Side-chain requirements of a minibinder against the UPF0122 protein LAF_1235

The surface that the binder covers on LAF_1235, a UPF0122 protein from Limosilactobacillus fermentum, is largely helical. It combines a short loop and its flanking helices with a second helical stretch further along the chain. An 85-residue minibinder meets this surface through its third and fourth helices and a loop. All structures and outcomes described here are computed predictions for the interface, not measurements.

Target sequence: MELEKNERINALFAFYQPLLTAKQNDYLQLYYADDYSLGEIATEFSVSRQAVYDNIKRTEKILEGYEQKLHLYAEFEARNQQADRIRDYVLSHYPTDQTLRDLIDGMENLEAK

Starting binder sequence: SSKEKRKELLEKGKSWAENGVKLSEEDVRSYAREYGEARKEAYPYFTDESVDLFIYFGVAFNRDFGPKGLYQAAQDIEEQAEDDD

Predicted starting complex, target first:
């Protein structure tokens, strides 16, 4: 029984973590951030591997549900994609303009916060 | 108690949804804050950040789906706690 790790769930977790329960947060933190296996989590919490798997899968569906309603990650990605297009244009048409590059870097640093 | 307050708020939200009550954004934010604060008192995982996000969620949900959406948002959060208890 295996869960596929993916960057999308990590991003959703970062956005919606405040709405998750303590158990949901603990399992996702250990599995995605701390790279624990399902078995290691099961041992830590004295539950079966199936119980851990089921909780994580349900939590992933809950995170997707929040995203479907709130779009925080999609909006973040859209802003980053637009910033990337602006950077590409500047590098293609104004490759030596350090002021423009600094401005774009500054904009993207705000988004990264 | 915070459990009794949350139950009262859920019943109020259900009544609004059933009667099609139009809520101002101020009413939505007040409801979501009261529910979130009551939840924060009961569960350490629900912090000030959690309350702020729930208010945002409630406003967005009510704007898109009306009072039925607001009630559903509160109900969804409450059901998650029951699953862990």
């Amino acid at each position: 029984m295996e869960l596929e790790k993916n960057e999308r769930i990590n991003a959703l977790f970062a956005f919606y973590q405040p709405l998750l329960t303590a158990k949901q947060n603990d399992y996702l933190q250990l599995y995605y951030a701390d790279d624990y296996s399902l078995g290691e989590i099961a041992t830590e919490f004295s539950v079966s591997r199936q119980a851990v798997y089921d909780n994580i899968k349900r939590t992933e569906k809950i995170l997707e549900g929040y995203e479907q309603k709130l779009h925080l990650y999609a909006e973040f990605e859209a802003r980053n994609q637009q910033a990337d297009r602006i950077r590409d244009y500047v590098l293609s048409h104004y490759p030596t303009d350090q002021t423009l590059r600094d401005l774009i870097d500054g904009m993207e640093n705000l988004e990264a916060k | 108690s915070s459990k009794e307050k949350r139950k009262e708020l859920l019943e109020k939200g259900k009544s609004w949804a059933e009667n099609g009550v139009k809520l101002s954004e101020e009413d939505v934010r007040s409801y979501a804050r009261e529910y979130g604060e009551a939840r924060k008192e009961a569960y350490p995982y629900f912090t000030d950040e959690s309350v702020d996000l729930f208010i945002y969620f409630g406003v967005a949900f009510n704007r898109d789906f009306g009072p039925k959406g607001l009630y559903q948002a509160a109900q969804d959060i409450e059901e998650q706690a029951e699953d862990d208890d």

Each round compares a variant with the reference, the best design so far, which is initially the starting binder. Mutations always refer to the binder.

In round 1, Y45M leaves the binder no better or worse at holding the target, according to the prediction. Tyr45, in the binder's loop, lies against target Leu20, Thr21 and Ala22, whereas methionine reaches only Ala22. The binder shifts, losing contacts with target Pro18 while its Arg39 gains hydrogen bonds to the target backbone, which may compensate. The mutation is not retained.

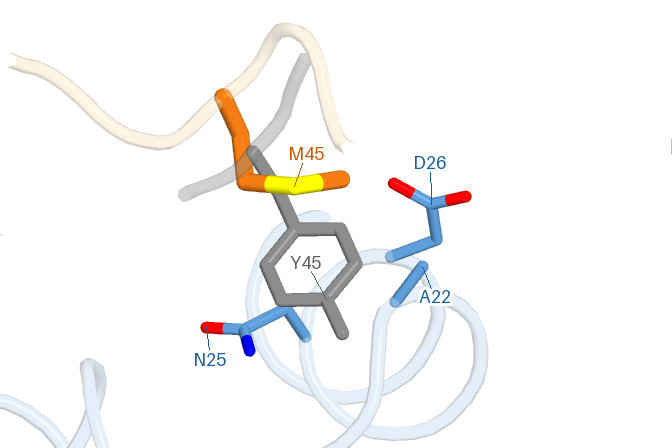
Y45M near target Ala22, Asn25 and Asp26, with the old binder overlaid on the new pose, the old side chain gray, the new one orange and target residues blue. Each close-up shows one of several predicted models, with close polar atoms joined by dashes; a bond that most other predictions lack is treated as absent in the text.

With I77V in round 2, predicted binding appears diminished. Ile77, on the binder's fourth helix, rests against target Leu19, and the valine variant cannot be placed reliably. Losing a carbon may loosen this hydrophobic contact, but no dependable geometry confirms it.

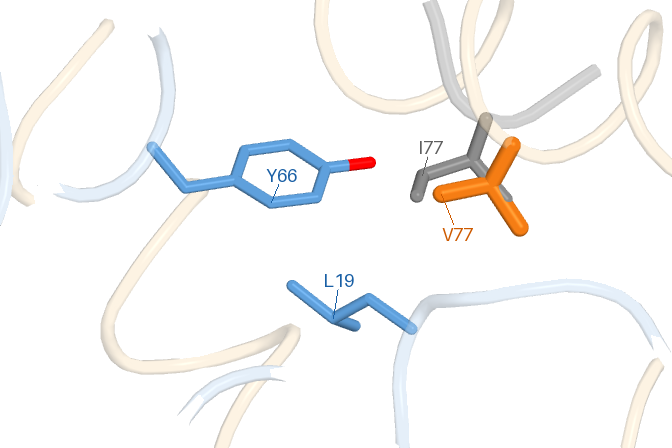
I77V beside target Leu19 and Tyr66.

Following Y45R/I77A in round 3, the modelled complex is less stable. The mutations replace the ring that covers target Leu20 to Ala22 and shorten the side chain that meets Leu19, and again the binding arrangement is uncertain. The decline is consistent with round 2, although it cannot be assigned to either mutation alone.

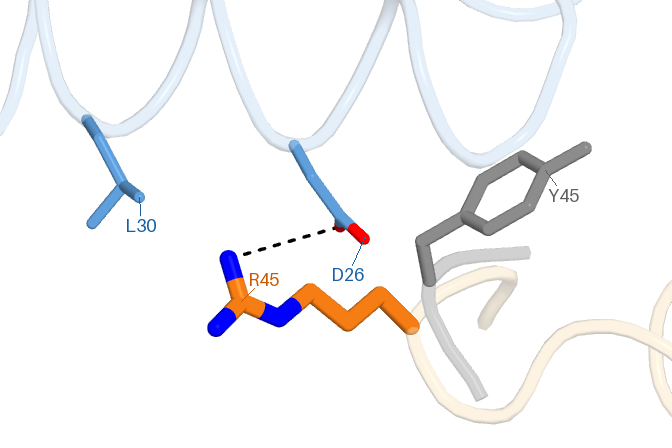
Y45R near target Asp26 and Leu30, with the old binder overlaid on the new pose.

In round 4, F57Y/Q80W brings no real departure from the reference in predicted affinity. Tyr57 keeps the phenylalanine's contacts with target Tyr66, Lys69 and Leu70. Trp80 still meets target Ile62, exchanges the hydrogen bond to Tyr66 for packing, and bonds through its backbone to Gln24 and Arg58. Gains and losses elsewhere may balance, and the reference stands.

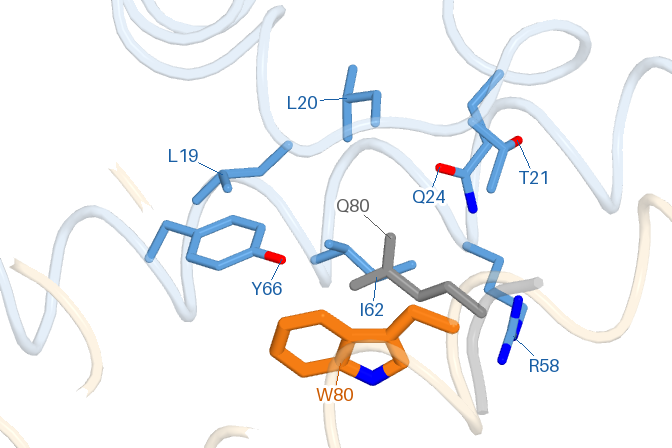
Q80W among target Leu19, Gln24, Arg58, Ile62 and Tyr66.

For the bound minibinder, F57L in round 5 is predicted to be a strongly affinity-enhancing change. Leucine, on the third helix, stays against target Tyr66 and Leu70 but gives up Lys69. The contacts alone do not explain so large a gain; a branched aliphatic side chain may simply fit this hydrophobic patch better than either aromatic ring. This variant becomes the reference.

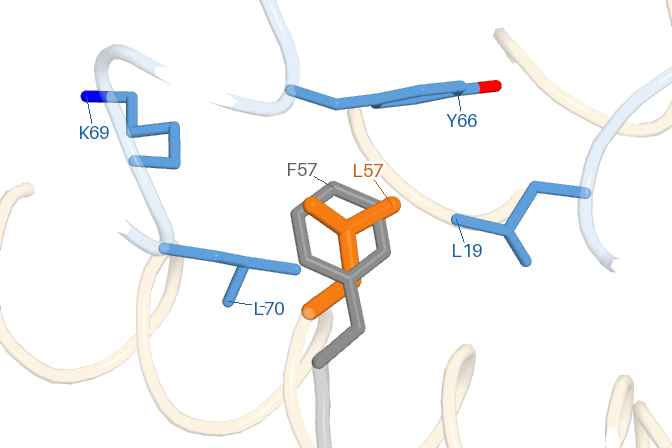
F57L with target Leu19, Tyr66, Lys69 and Leu70.

According to the prediction, S50Y/A81Y in round 6 makes the binder worse at holding the target. Binder Ser50 touches target Pro18 and hydrogen bonds to its backbone, whereas Tyr50 engages Gln17 instead. Tyr81 presses on target Thr21, which alanine only grazes. The binder shifts and its Leu53 loses target Leu19, suggesting that the added bulk disturbs the fit.

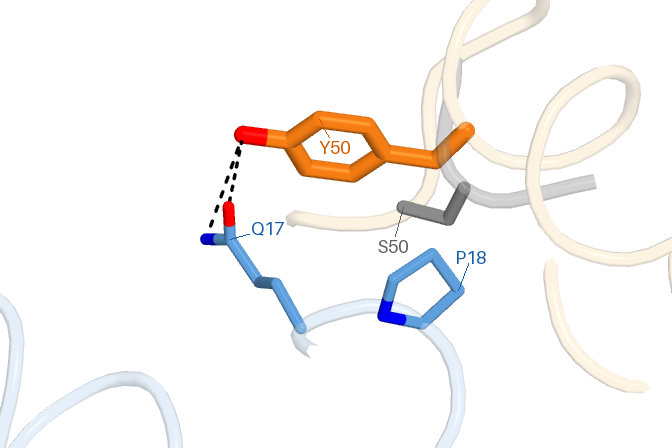
S50Y beside target Gln17 and Pro18, with the old binder overlaid on the new pose.

In the presence of Y56K/A73F in round 7, computed binding appears greatly enhanced. Lys56 lies against target Leu70 as the tyrosine does, presumably through its aliphatic stem. Phe73 brushes target Tyr66, where alanine has no consistent contact, and binder Leu57 now also reaches Leu19 and Lys69. Tighter packing around Leu57 is a plausible cause, but neither mutation is tested alone. Both enter the reference.

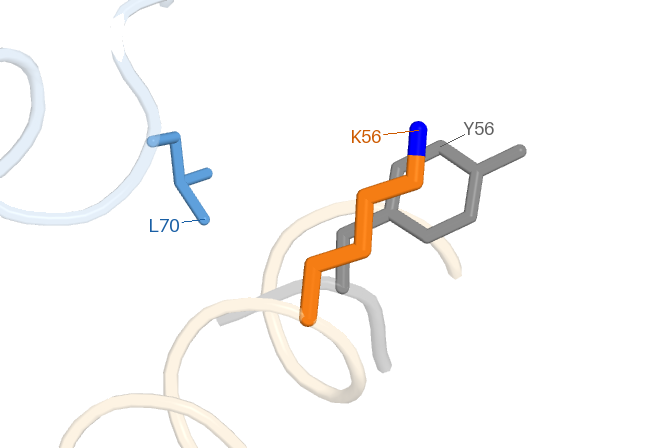
Y56K beside target Leu70.

Following E49K in round 8, the predicted complex is about equally stable, and the reference is unchanged. Both glutamate and lysine lean on target Pro18. Tolerance of this charge reversal suggests that the contact depends on the methylene groups they share.

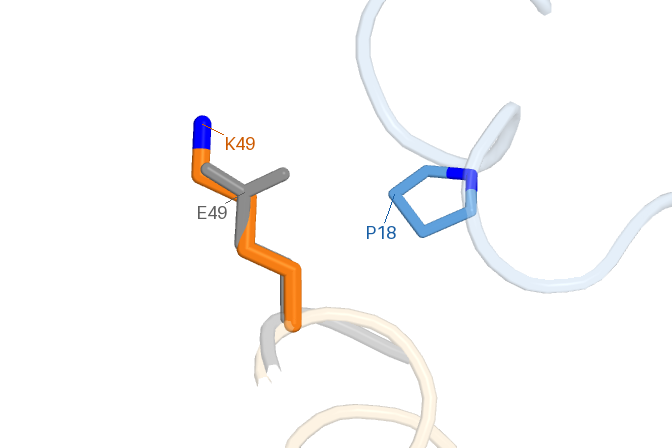
E49K beside target Pro18.

In round 9, Y45N leaves predicted affinity level with the reference and is not kept. The ring's packing across target Leu20, Thr21 and Ala22 gives way to a hydrogen bond with the Leu20 backbone, while binder Phe46 gains target Leu19. Together with round 1, this implies that the loop can manage without an aromatic residue at position 45.

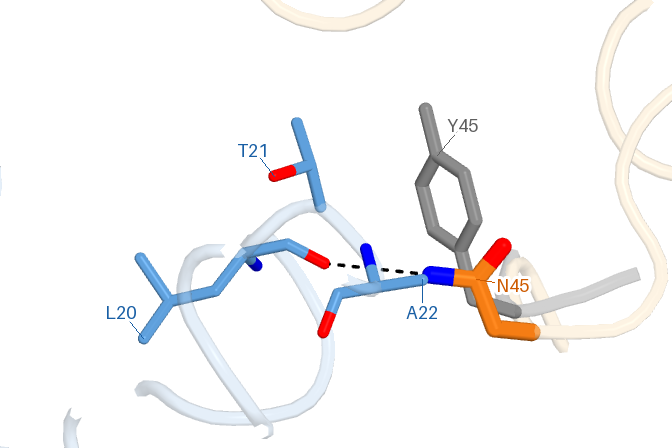
Y45N with target Leu20, Thr21 and Ala22.

In the modelled complex, L53F in round 10 is a strongly affinity-reducing change. Binder Leu53 sits against target Pro18 and Leu19, and with phenylalanine no trustworthy placement emerges. The rigid ring may be too large for this site, although that remains an inference.

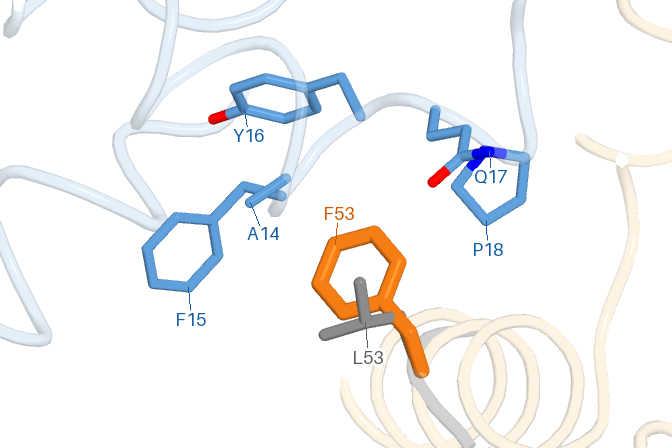
L53F near target Ala14 through Pro18, with the old binder overlaid on the new pose.

In round 11, F61Q/R63E is predicted to make the binder far worse at holding the target. Gln61 still meets target Lys69, while Glu63 loses the arginine's marginal contact with it. Binder Ala60 also leaves Lys69, the salt bridge from binder Asp64 to that lysine disappears, and binder Asp84 loses a hydrogen bond to the target Lys23 backbone. Disruption around Lys69 is a likely cause, but the two mutations' shares are unknown.

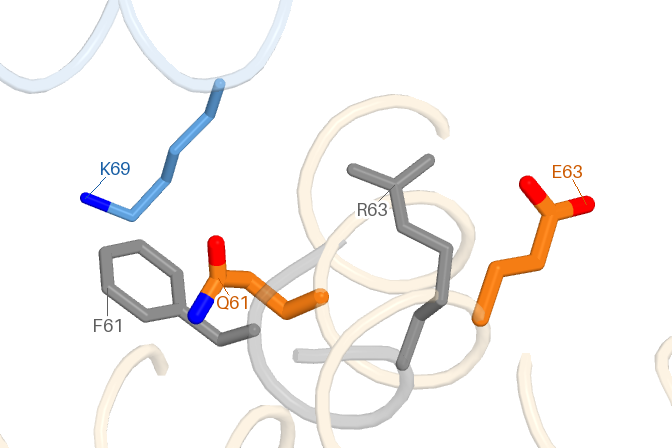
F61Q/R63E around target Lys69.

With L53V in round 12, modelled binding appears diminished. Valine keeps target Leu19 but no longer reaches Pro18, and binder Leu57 loses target Lys69. Since both a larger and a smaller side chain fare worse, position 53 seems to favor the length and shape of leucine.

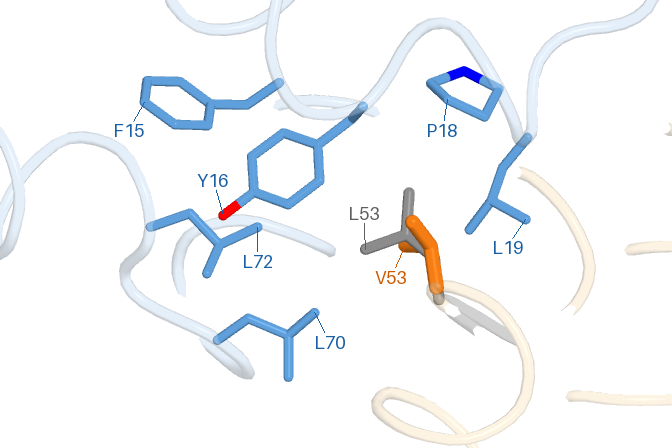
L53V among target Phe15, Tyr16, Pro18, Leu19, Leu70 and Leu72.

Following S50Y/F54M in round 13, the computed complex is slightly less stable. Tyr50 settles against target Leu19 and forfeits the serine's hydrogen bond to Pro18, while position 54 only skims Leu19 with either side chain. A new salt bridge from binder Asp83 to target Arg58 may soften the loss. Both Tyr50 variants lose the same hydrogen bond, though neither isolates its contribution.

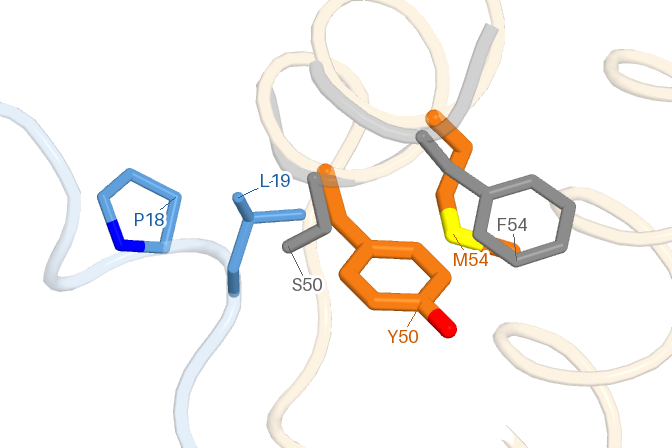
S50Y/F54M beside target Pro18 and Leu19.

In round 14, D84I produces a decline from the reference in predicted affinity. Binder Asp84 touches target Thr21 and Lys23 and hydrogen bonds with both, whereas isoleucine retains only packing against Thr21. A hydrocarbon side chain cannot accept hydrogen bonds as a carboxylate does, which probably accounts for the result.

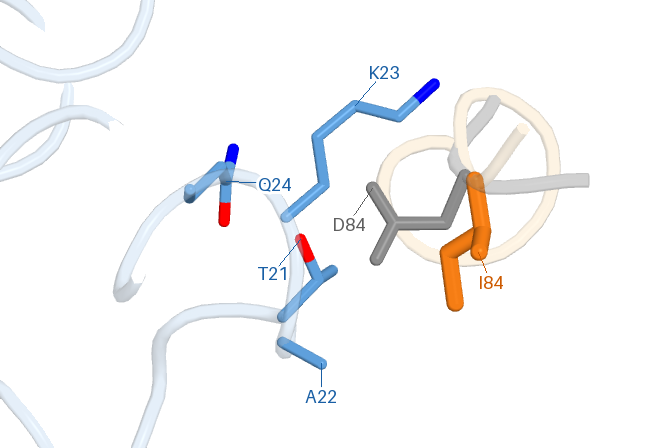
D84I with target Thr21, Ala22, Lys23 and Gln24.

For the binder on its target, F65Q in round 15 is predicted to be a slightly affinity-enhancing change. Both side chains make only glancing contact with target Lys69, so the contacts offer no explanation. A polar amide may suit this peripheral position better than a ring. The mutation is retained.

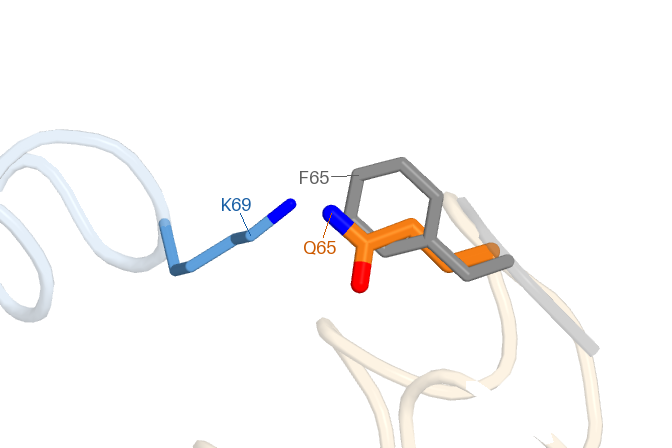
F65Q beside target Lys69.

The best design overall carries Y56K/F57L/F65Q/A73F and ranks far above the start in predicted binding, with a confidently modelled interface.

Final binder sequence: SSKEKRKELLEKGKSWAENGVKLSEEDVRSYAREYGEARKEAYPYFTDESVDLFIKLGVAFNRDQGPKGLYQFAQDIEEQAEDDD

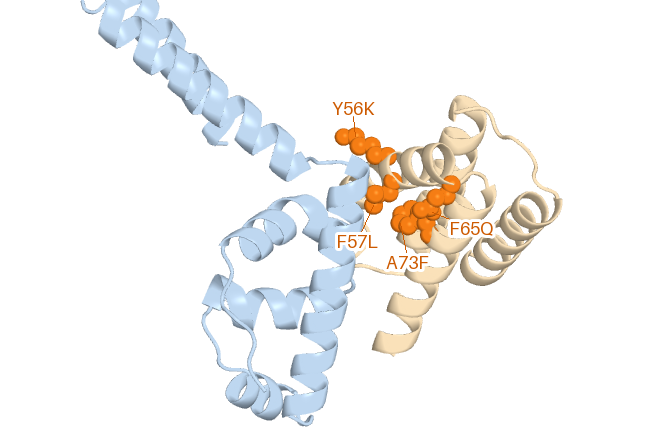
The final complex, with the target pale blue, the binder pale orange and side chains that differ from the start shown as orange spheres.

The predictions favor a binder that covers target Pro18, Leu19, Tyr66 and Leu70 with closely fitted aliphatic side chains. Leucine is preferred at binder positions 53 and 57, and isoleucine over valine at 77. Lys56 and Phe73 are favored as a pair. Polar contacts surround this center, from binder Ser50 to the target Pro18 backbone, Asp84 to Thr21 and Lys23, Gln80 to Gln24, and Asp64 to Lys69, against which binder Ala60 and Phe61 also rest.

Binder position 45 tolerates methionine or asparagine, position 49 accepts either charge, and position 65 slightly prefers glutamine to phenylalanine. The predictions argue against aromatic rings at 53 and 57, shorter side chains at 53 and 77, and a hydrophobic replacement for Asp84. They also disfavor F61Q/R63E and tyrosine at 50, although that evidence comes only from paired mutations.